# Reshaping a nanobody against a DinB-like protein

The starting design is a nanobody that sits side-on against its target, a DinB-like domain-containing protein from unclassified Acidobacteriota, using its framework along with the CDR2 and CDR3 loops. All structures and binding effects described here are computed, not measured.

Target sequence: MKRPEAGEYAESYANYISKVPGTDILSVLEAQRLQMLHLFAGRSERDGSFRYAAGKWTVKEVLGHITDTERIFAYRALRIGRGDMTPLPGFEQDDFVRNGGFAARTLADLAEEFGAVRSASIALFRSFDEEAWSRRGIASQKEVTVRALGFVTAGHQIHHRMILEERYFPAIPRA

Starting nanobody: EVQLVESGGGVVQPGGSLRLSCVASRIIVSITPMAWYRQTPGNQRDWLATISPNGRTYYADSVKGRFTVSRDNAKNTVYLQMNSLRPEDTALYYCRDFRKGYWGQGTLVTVSS

Here is the predicted structure of the unmutated complex.
Amino acid sequence: MKRPEAGEYAESYANYISKVPGTDILSVLEAQRLQMLHLFAGRSERDGSFRYAAGKWTVKEVLGHITDTERIFAYRALRIGRGDMTPLPGFEQDDFVRNGGFAARTLADLAEEFGAVRSASIALFRSFDEEAWSRRGIASQKEVTVRALGFVTAGHQIHHRMILEERYFPAIPRA
Amino acid sequence: EVQLVESGGGVVQPGGSLRLSCVASRIIVSITPMAWYRQTPGNQRDWLATISPNGRTYYADSVKGRFTVSRDNAKNTVYLQMNSLRPEDTALYYCRDFRKGYWGQGTLVTVSS
Repeated sequence: MKRPEAGEYAESYANYISKVPGTDILSVLEAQRLQMLHLFAGRSERDGSFRYAAGKWTVKEVLGHITDTERIFAYRALRIGRGDMTPLPGFEQDDFVRNGGFAARTLADLAEEFGAVRSASIALFRSFDEEAWSRRGIASQKEVTVRALGFVTAGHQIHHRMILEERYFPAIPRA
Repeated sequence: EVQLVESGGGVVQPGGSLRLSCVASRIIVSITPMAWYRQTPGNQRDWLATISPNGRTYYADSVKGRFTVSRDNAKNTVYLQMNSLRPEDTALYYCRDFRKGYWGQGTLVTVSS
């Protein structure tokens, strides 16, 4: 497996992709599934409702956003990997979070959904042959390859996991 | 070597029209997804239009209704008809083999009064 080259994705994805180590994207995605389940193990519902500043998402909303975004990336990978040339729409992440109902769900339930979605993503990416990994499509008016979508899925999780670990969890008040 | 040679660029007034051509060699445009892109200085190349092997066409929002991609399979040529041109359409225009990702060298379009 190789890394996506600069022409395989929009510049806005570069920071996500640069966070991903190595070339074995399937192993990275598998490791991240366990990392995320562990990250939320033992976290309380109070932790789940925490936001570190006014206007920021809660811990639950960040987790819900990661899972929603992965479903979109996997959908794009599916269609593009199957050779579908139809341009694929973007989405409004703030609207998804606003309408996601994440506060009414337990943190454990949201983590379980992430795990299931990641398992489905891994199965999809593992099914692709070399030609499918290299297929190009248009998403949000920008060219992207299936390979780039695999890496940005991993990099997007890294981005938000770092924010949770650096900004959210250290700031949670002791009960 | 796959070669894509764009032509038909030039200077045109706002509201005018141009037709770009892309002559391909060592690929067959009737069975290859082909695309048009453009680039302004300091920016990434922007996708404009795709024509798929089955003849379906797709357009970026910025050009839909003004630009039309087509092909002539006998001439192994892809076209971009550009109507209602605006100053912001000034760019270097590229043809691309969307399967393997080969680029042409580009043809310059300048829209100015």

Numbering runs sequentially along each chain, not by an antibody scheme. The binder's Trp47, Tyr58 and Phe98 cover a patch around target Met85, Pro87 and Ile138. Binder Arg96 and Tyr37 engage target Glu143, and binder Asp46 pairs with target Lys142. The binder's Gln44 and Asp61 add hydrogen bonds to target Glu11 and Gln141, respectively.

## CDR3 and the target's strands

What does histidine in place of Lys100 do, at a binder position that only grazes target Arg136?

Prediction: The design ranks about level with the start, which remains the running best. Histidine is just as peripheral, so lysine's charge seems to matter little here.

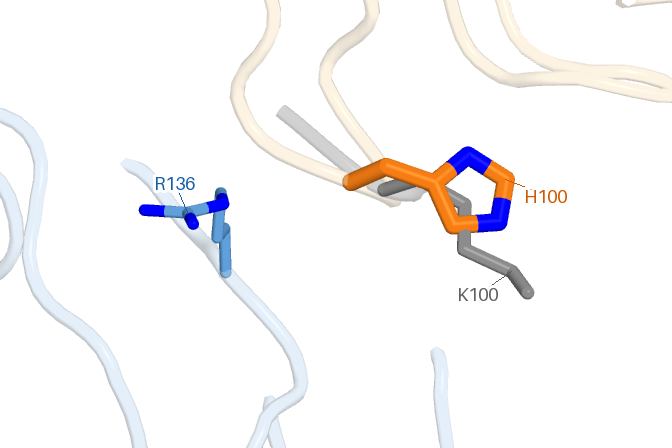
Histidine in place of Lys100 near target Arg136, with the old side chain gray, the new one orange and target residues blue. Dashes in these pictures mark polar contacts in a single prediction; the text follows the consensus of the predictions, so the two can differ.

Binder Arg96 forms a salt bridge with target Glu143 but lies near the target's positive Arg136. What happens with tyrosine in place of Arg96?

Prediction: The design ranks far lower and cannot be placed reliably on the target. Losing the salt bridge probably outweighs any relief from repulsion.

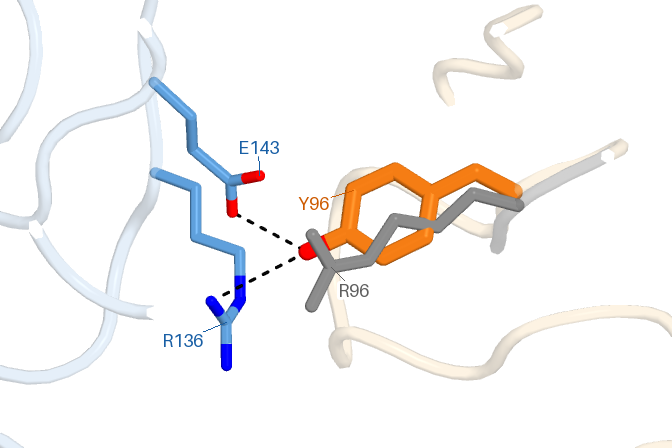
Tyrosine in place of Arg96, with target Arg136 and Glu143.

How does the binder fare with lysine in place of Arg99, which makes a backbone hydrogen bond with target Arg136?

Prediction: The ranking hardly moves, and the substitution is not kept. Lysine only brushes target Glu131, Ser134 and Arg136, suggesting that neither the arginine nor that bond is essential.

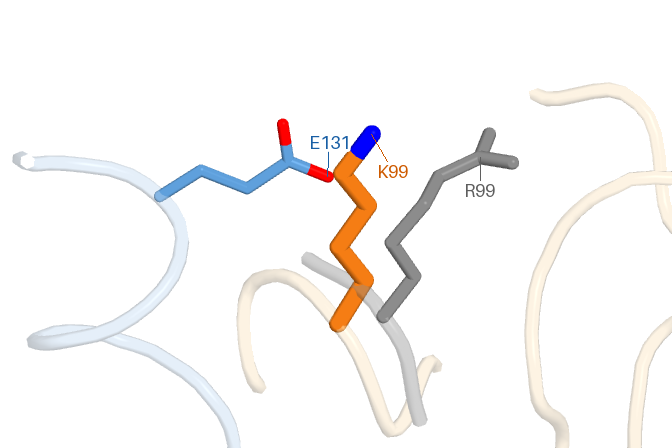
Lysine in place of Arg99, with target Glu131.

Binder Phe98 nestles against target Met85, Arg136, Gly137, Ile138 and Glu143. What follows from tyrosine in place of Phe98?

Prediction: The modelled interface deteriorates. Of those partners, tyrosine keeps only Met85 and Arg136. Its added hydroxyl may be hard to accommodate, shifting the ring.

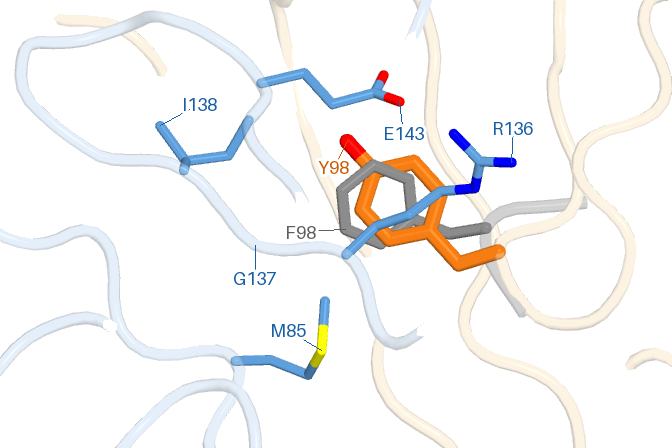
Tyrosine in place of Phe98, with target Met85, Arg136, Gly137, Ile138 and Glu143.

What about tryptophan in place of Gly101, a binder residue that scarcely reaches target Arg136?

Prediction: This is expected to reduce affinity. Tryptophan rests against target Gly7 and Arg136, but binder Phe98 loses touch with target Glu143. The extra bulk may disturb how CDR3 sits.

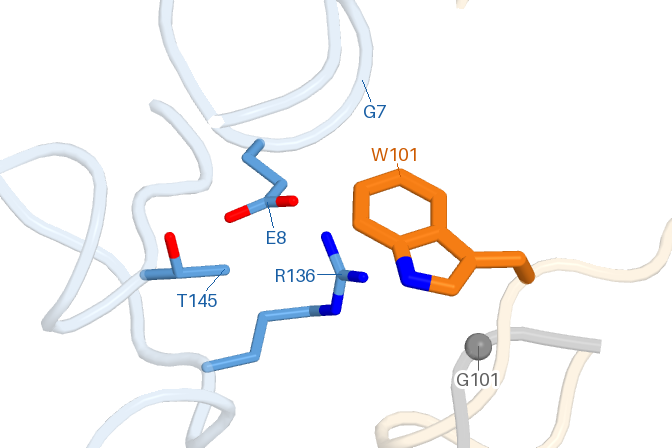
Tryptophan in place of Gly101, with target Gly7, Glu8, Arg136 and Thr145.

What if the binder combines tryptophan in place of Tyr58, tyrosine in place of Arg96 and tyrosine in place of Phe98? Tyr58 lies along target Met85, Thr86 and Pro87, while the others supply the Glu143 salt bridge and central packing.

Prediction: The design ranks far lower, with no dependable binding arrangement. Both CDR3 substitutions are costly alone, so the tryptophan's own effect is unknown.

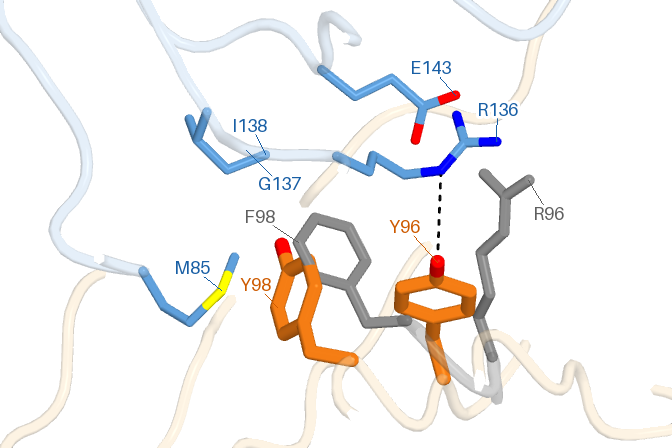
Tyrosines in place of Phe98 and Arg96, with target Met85, Arg136, Gly137, Ile138 and Glu143.

How does CDR3 respond to serine in place of Arg96, methionine in place of Phe98 and asparagine in place of Gly101? These positions provide the salt bridge, central packing and a glancing contact with target Arg136.

Prediction: The modelled interface deteriorates sharply. Serine finds no lasting partner, methionine meets target Met85, Gly137 and Ile138, and asparagine stays marginal. The missing salt bridge is a likely contributor, though this design does not isolate it.

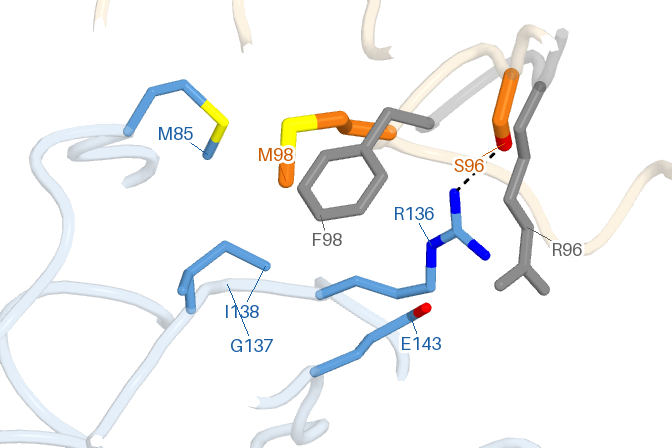
Methionine in place of Phe98 and serine in place of Arg96, with target Met85, Arg136, Gly137, Ile138 and Glu143.

What comes of proline in place of Arg96, the binder's charged partner for target Glu143?

Prediction: It is expected to reduce affinity greatly, and the binder's placement becomes uncertain. Proline restricts the backbone, but the loss of charge, shared with tyrosine, is the simpler explanation.

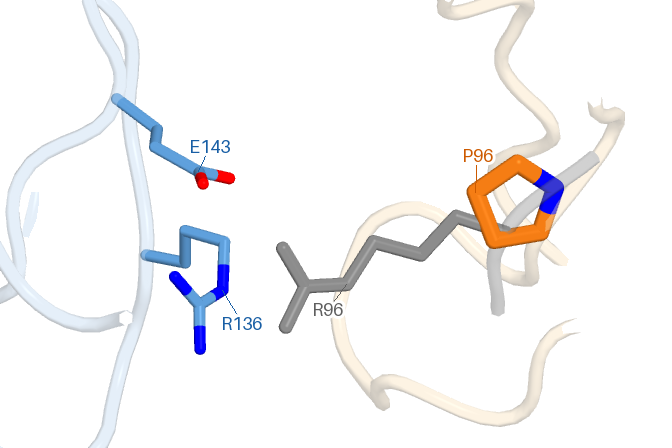
Proline in place of Arg96, with target Arg136 and Glu143.

## CDR2 and the target's Met85 loop

What happens with asparagine in place of Ser52, valine in place of Tyr58 and lysine in place of Arg99? Respectively, the original binder residues skim target Met85, cover its loop through Pro87 and hydrogen-bond to target Arg136.

Prediction: The design ranks far lower, and its contacts cannot be read reliably. Since the lysine is neutral alone, suspicion falls on CDR2, perhaps on the lost aromatic ring.

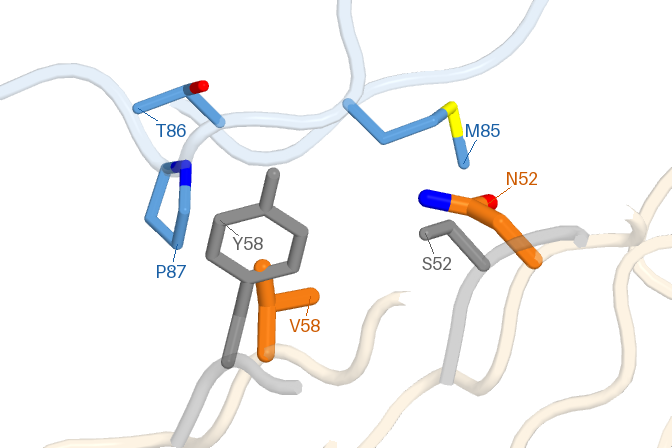
Valine in place of Tyr58 and asparagine in place of Ser52, with target Met85, Thr86 and Pro87.

Binder Thr57 has no persistent contact with the target. What does isoleucine in place of Thr57 do?

Prediction: The design ranks higher and becomes the running best. Isoleucine has no regular partner either, but binder Pro33 and Thr50 now meet target Met85. The effect may be indirect, and the contacts do not settle its cause.

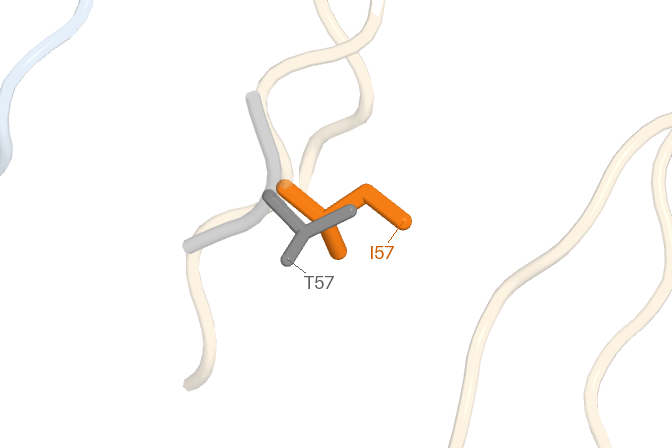
Isoleucine in place of Thr57, with no target residue close enough to show.

With Ile57 carried forward, binder Ser52 lies against target Met85. How does phenylalanine in place of Ser52 fare?

Prediction: The modelled interface improves, making this the running best. The ring spans target Met85 and Pro87, whose nonpolar surfaces probably suit it better than they suit serine. Binder Thr50 and Tyr58 give up Met85, while binder Arg99 reaches it and Arg96 settles against target Arg136.

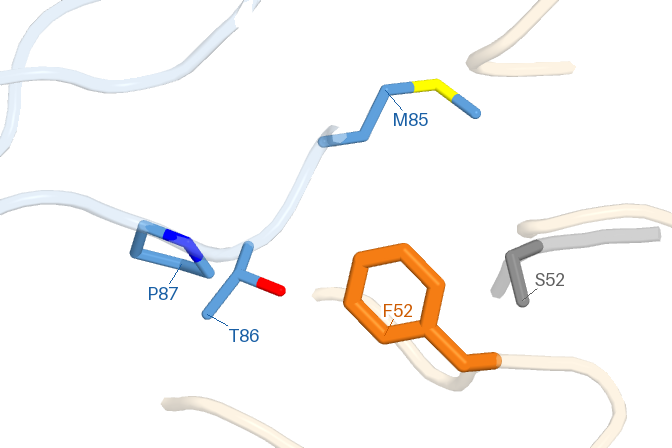
Phenylalanine in place of Ser52, with target Met85, Thr86 and Pro87.

## The binder's loops around target Met85 and Arg136

In the running best, binder Arg99 touches target Met85 and keeps its backbone hydrogen bond with target Arg136. What does lysine in place of Arg99 do here?

Prediction: Expected affinity is essentially unchanged, and the running best stands. Lysine preserves both interactions, consistent with its similarly long, positive side chain.

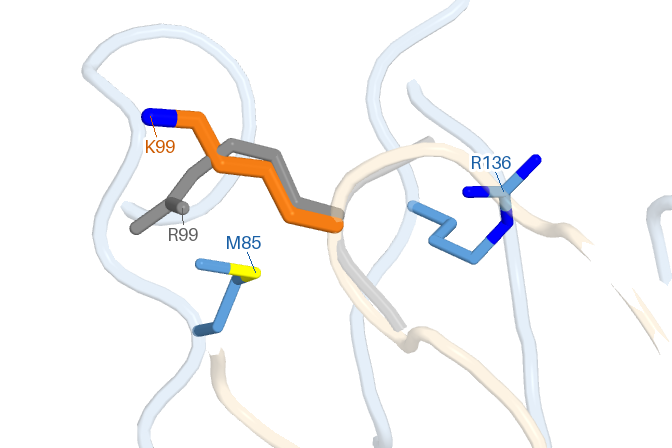
Lysine in place of Arg99, with target Met85 and Arg136.

What if the binder takes tryptophan in place of Tyr59, alanine in place of Phe98 and glutamate in place of Arg99? Tyr59 grazes target Gln141, while the other two hold target Met85 and Arg136, with Phe98 also covering Gly137 and Ile138.

Prediction: The design ranks far lower. Tryptophan makes no sustained contact, and alanine and glutamate merely brush target Met85. Lost CDR3 packing probably outweighs the new contacts between binder Asp61 and target Gln141.

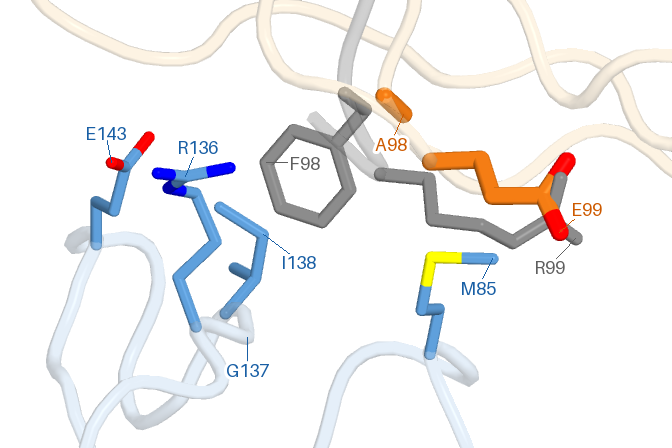
Alanine in place of Phe98 and glutamate in place of Arg99, with target Met85, Arg136, Gly137, Ile138 and Glu143.

Binder Tyr58 now rests on target Thr86 and Pro87. What is the effect of leucine in place of Tyr58?

Prediction: Affinity is expected to fall steeply, and no trustworthy placement emerges. Hydrophobicity alone seems insufficient, perhaps because a flat aromatic face fits against proline better than a branched chain does.

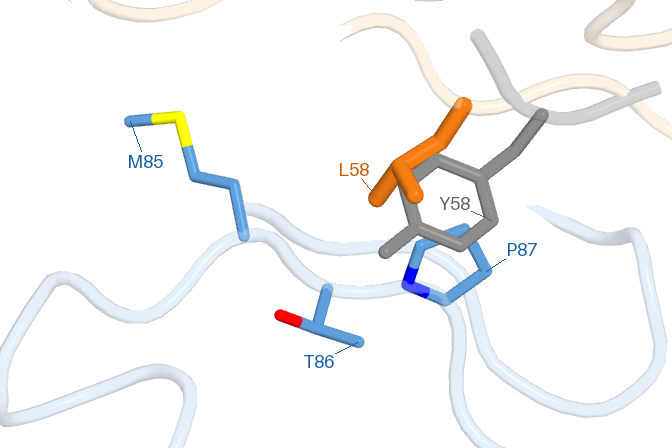
Leucine in place of Tyr58, with target Met85, Thr86 and Pro87.

How does the binder fare with arginine in place of Phe52, glycine in place of Arg96 and alanine in place of Arg99? Between them, the original residues engage target Met85, Pro87, Arg136 and Glu143.

Prediction: The modelled interface deteriorates severely. The new arginine keeps only Met85, glycine has no stable partner and alanine just skims Arg136. Binder Arg45 takes up a salt bridge with target Glu143, apparently without making up for the combined losses.

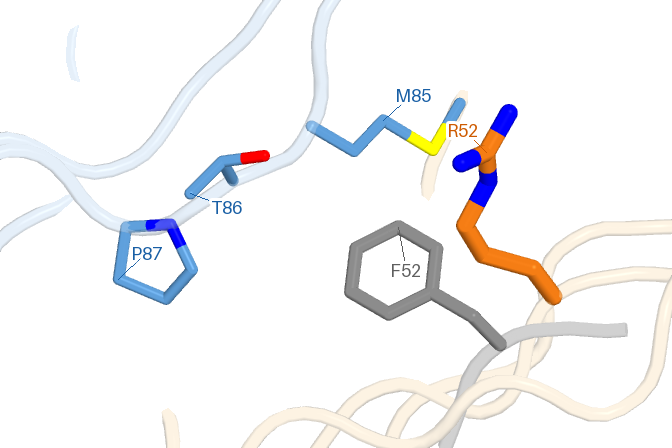
Arginine in place of Phe52, with target Met85, Thr86 and Pro87.

What about methionine in place of Phe52, serine in place of Tyr58 and glutamine in place of Gly101? The two binder rings cover the target's Met85 loop, and the glycine lightly touches target Arg136.

Prediction: This design ranks much lower. On the target, methionine retains Met85, serine retains Pro87 and glutamine leans on Arg136, while binder Arg96 and Phe98 lose their packing against that arginine. Thinner coverage of the loop and a disturbed CDR3 may both contribute.

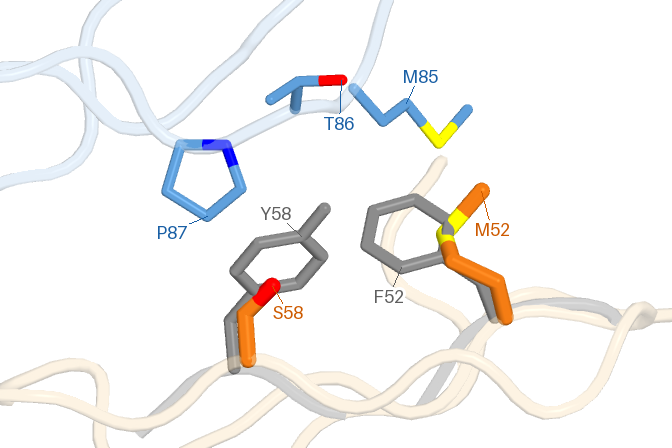
Methionine in place of Phe52 and serine in place of Tyr58, with target Met85, Thr86 and Pro87.

What results from serine in place of Ile31, lysine in place of Arg99 and histidine in place of Lys100? In the binder, CDR1's Ile31 has no regular target partner, Arg99 engages target Met85 and Arg136, and Lys100 grazes the latter.

Prediction: The combination is expected to enhance affinity and becomes the running best. Contacts at the three positions are unchanged, while binder Asp61 gains a hydrogen bond and packing with target Gln141. The cause is unclear, and no single substitution can take the credit.

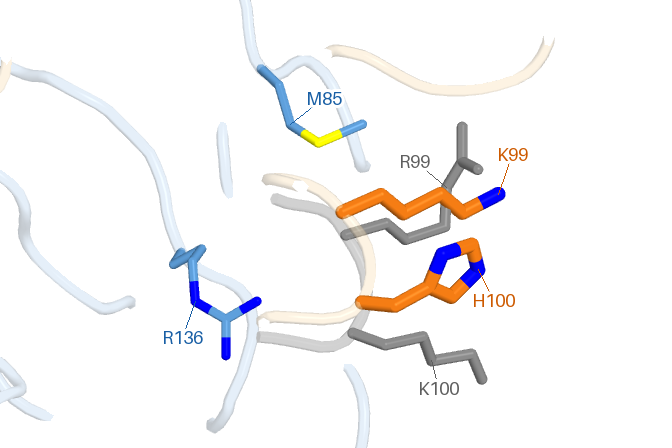
Lysine in place of Arg99 and histidine in place of Lys100, with target Met85 and Arg136.

## The whole interface

The overall best design carries Ser31, Phe52, Ile57, Lys99 and His100. It ranks far higher than the start, and its interface is predicted with confidence.

Final nanobody: EVQLVESGGGVVQPGGSLRLSCVASRIIVSSTPMAWYRQTPGNQRDWLATIFPNGRIYYADSVKGRFTVSRDNAKNTVYLQMNSLRPEDTALYYCRDFKHGYWGQGTLVTVSS

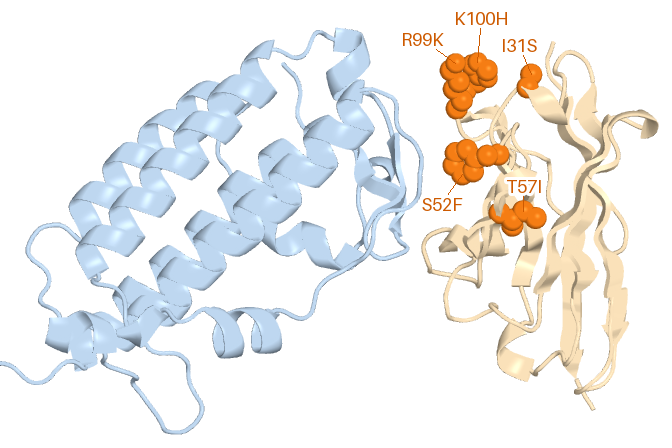
The final complex, with the target pale blue, the binder pale orange and side chains that differ from the start as orange spheres.

The predictions favor aromatic cover over the target's Met85 loop and neighboring strand: phenylalanine at binder position 52, tyrosine at 58 and phenylalanine at 98. They also favor arginine at 96, opposite target Glu143, despite the like charge nearby. Framework residues Tyr37, Gln44, Asp46, Trp47 and Asp61 support the interface, though their alternatives are untested.

Binder position 99 accepts arginine or lysine, and 100 accepts lysine or histidine. Isoleucine is favored at 57 even without a direct contact. The predictions argue against removing the charge at 96, using a nonaromatic residue at 58, adding a hydroxyl to the ring at 98 or placing bulky tryptophan at 101.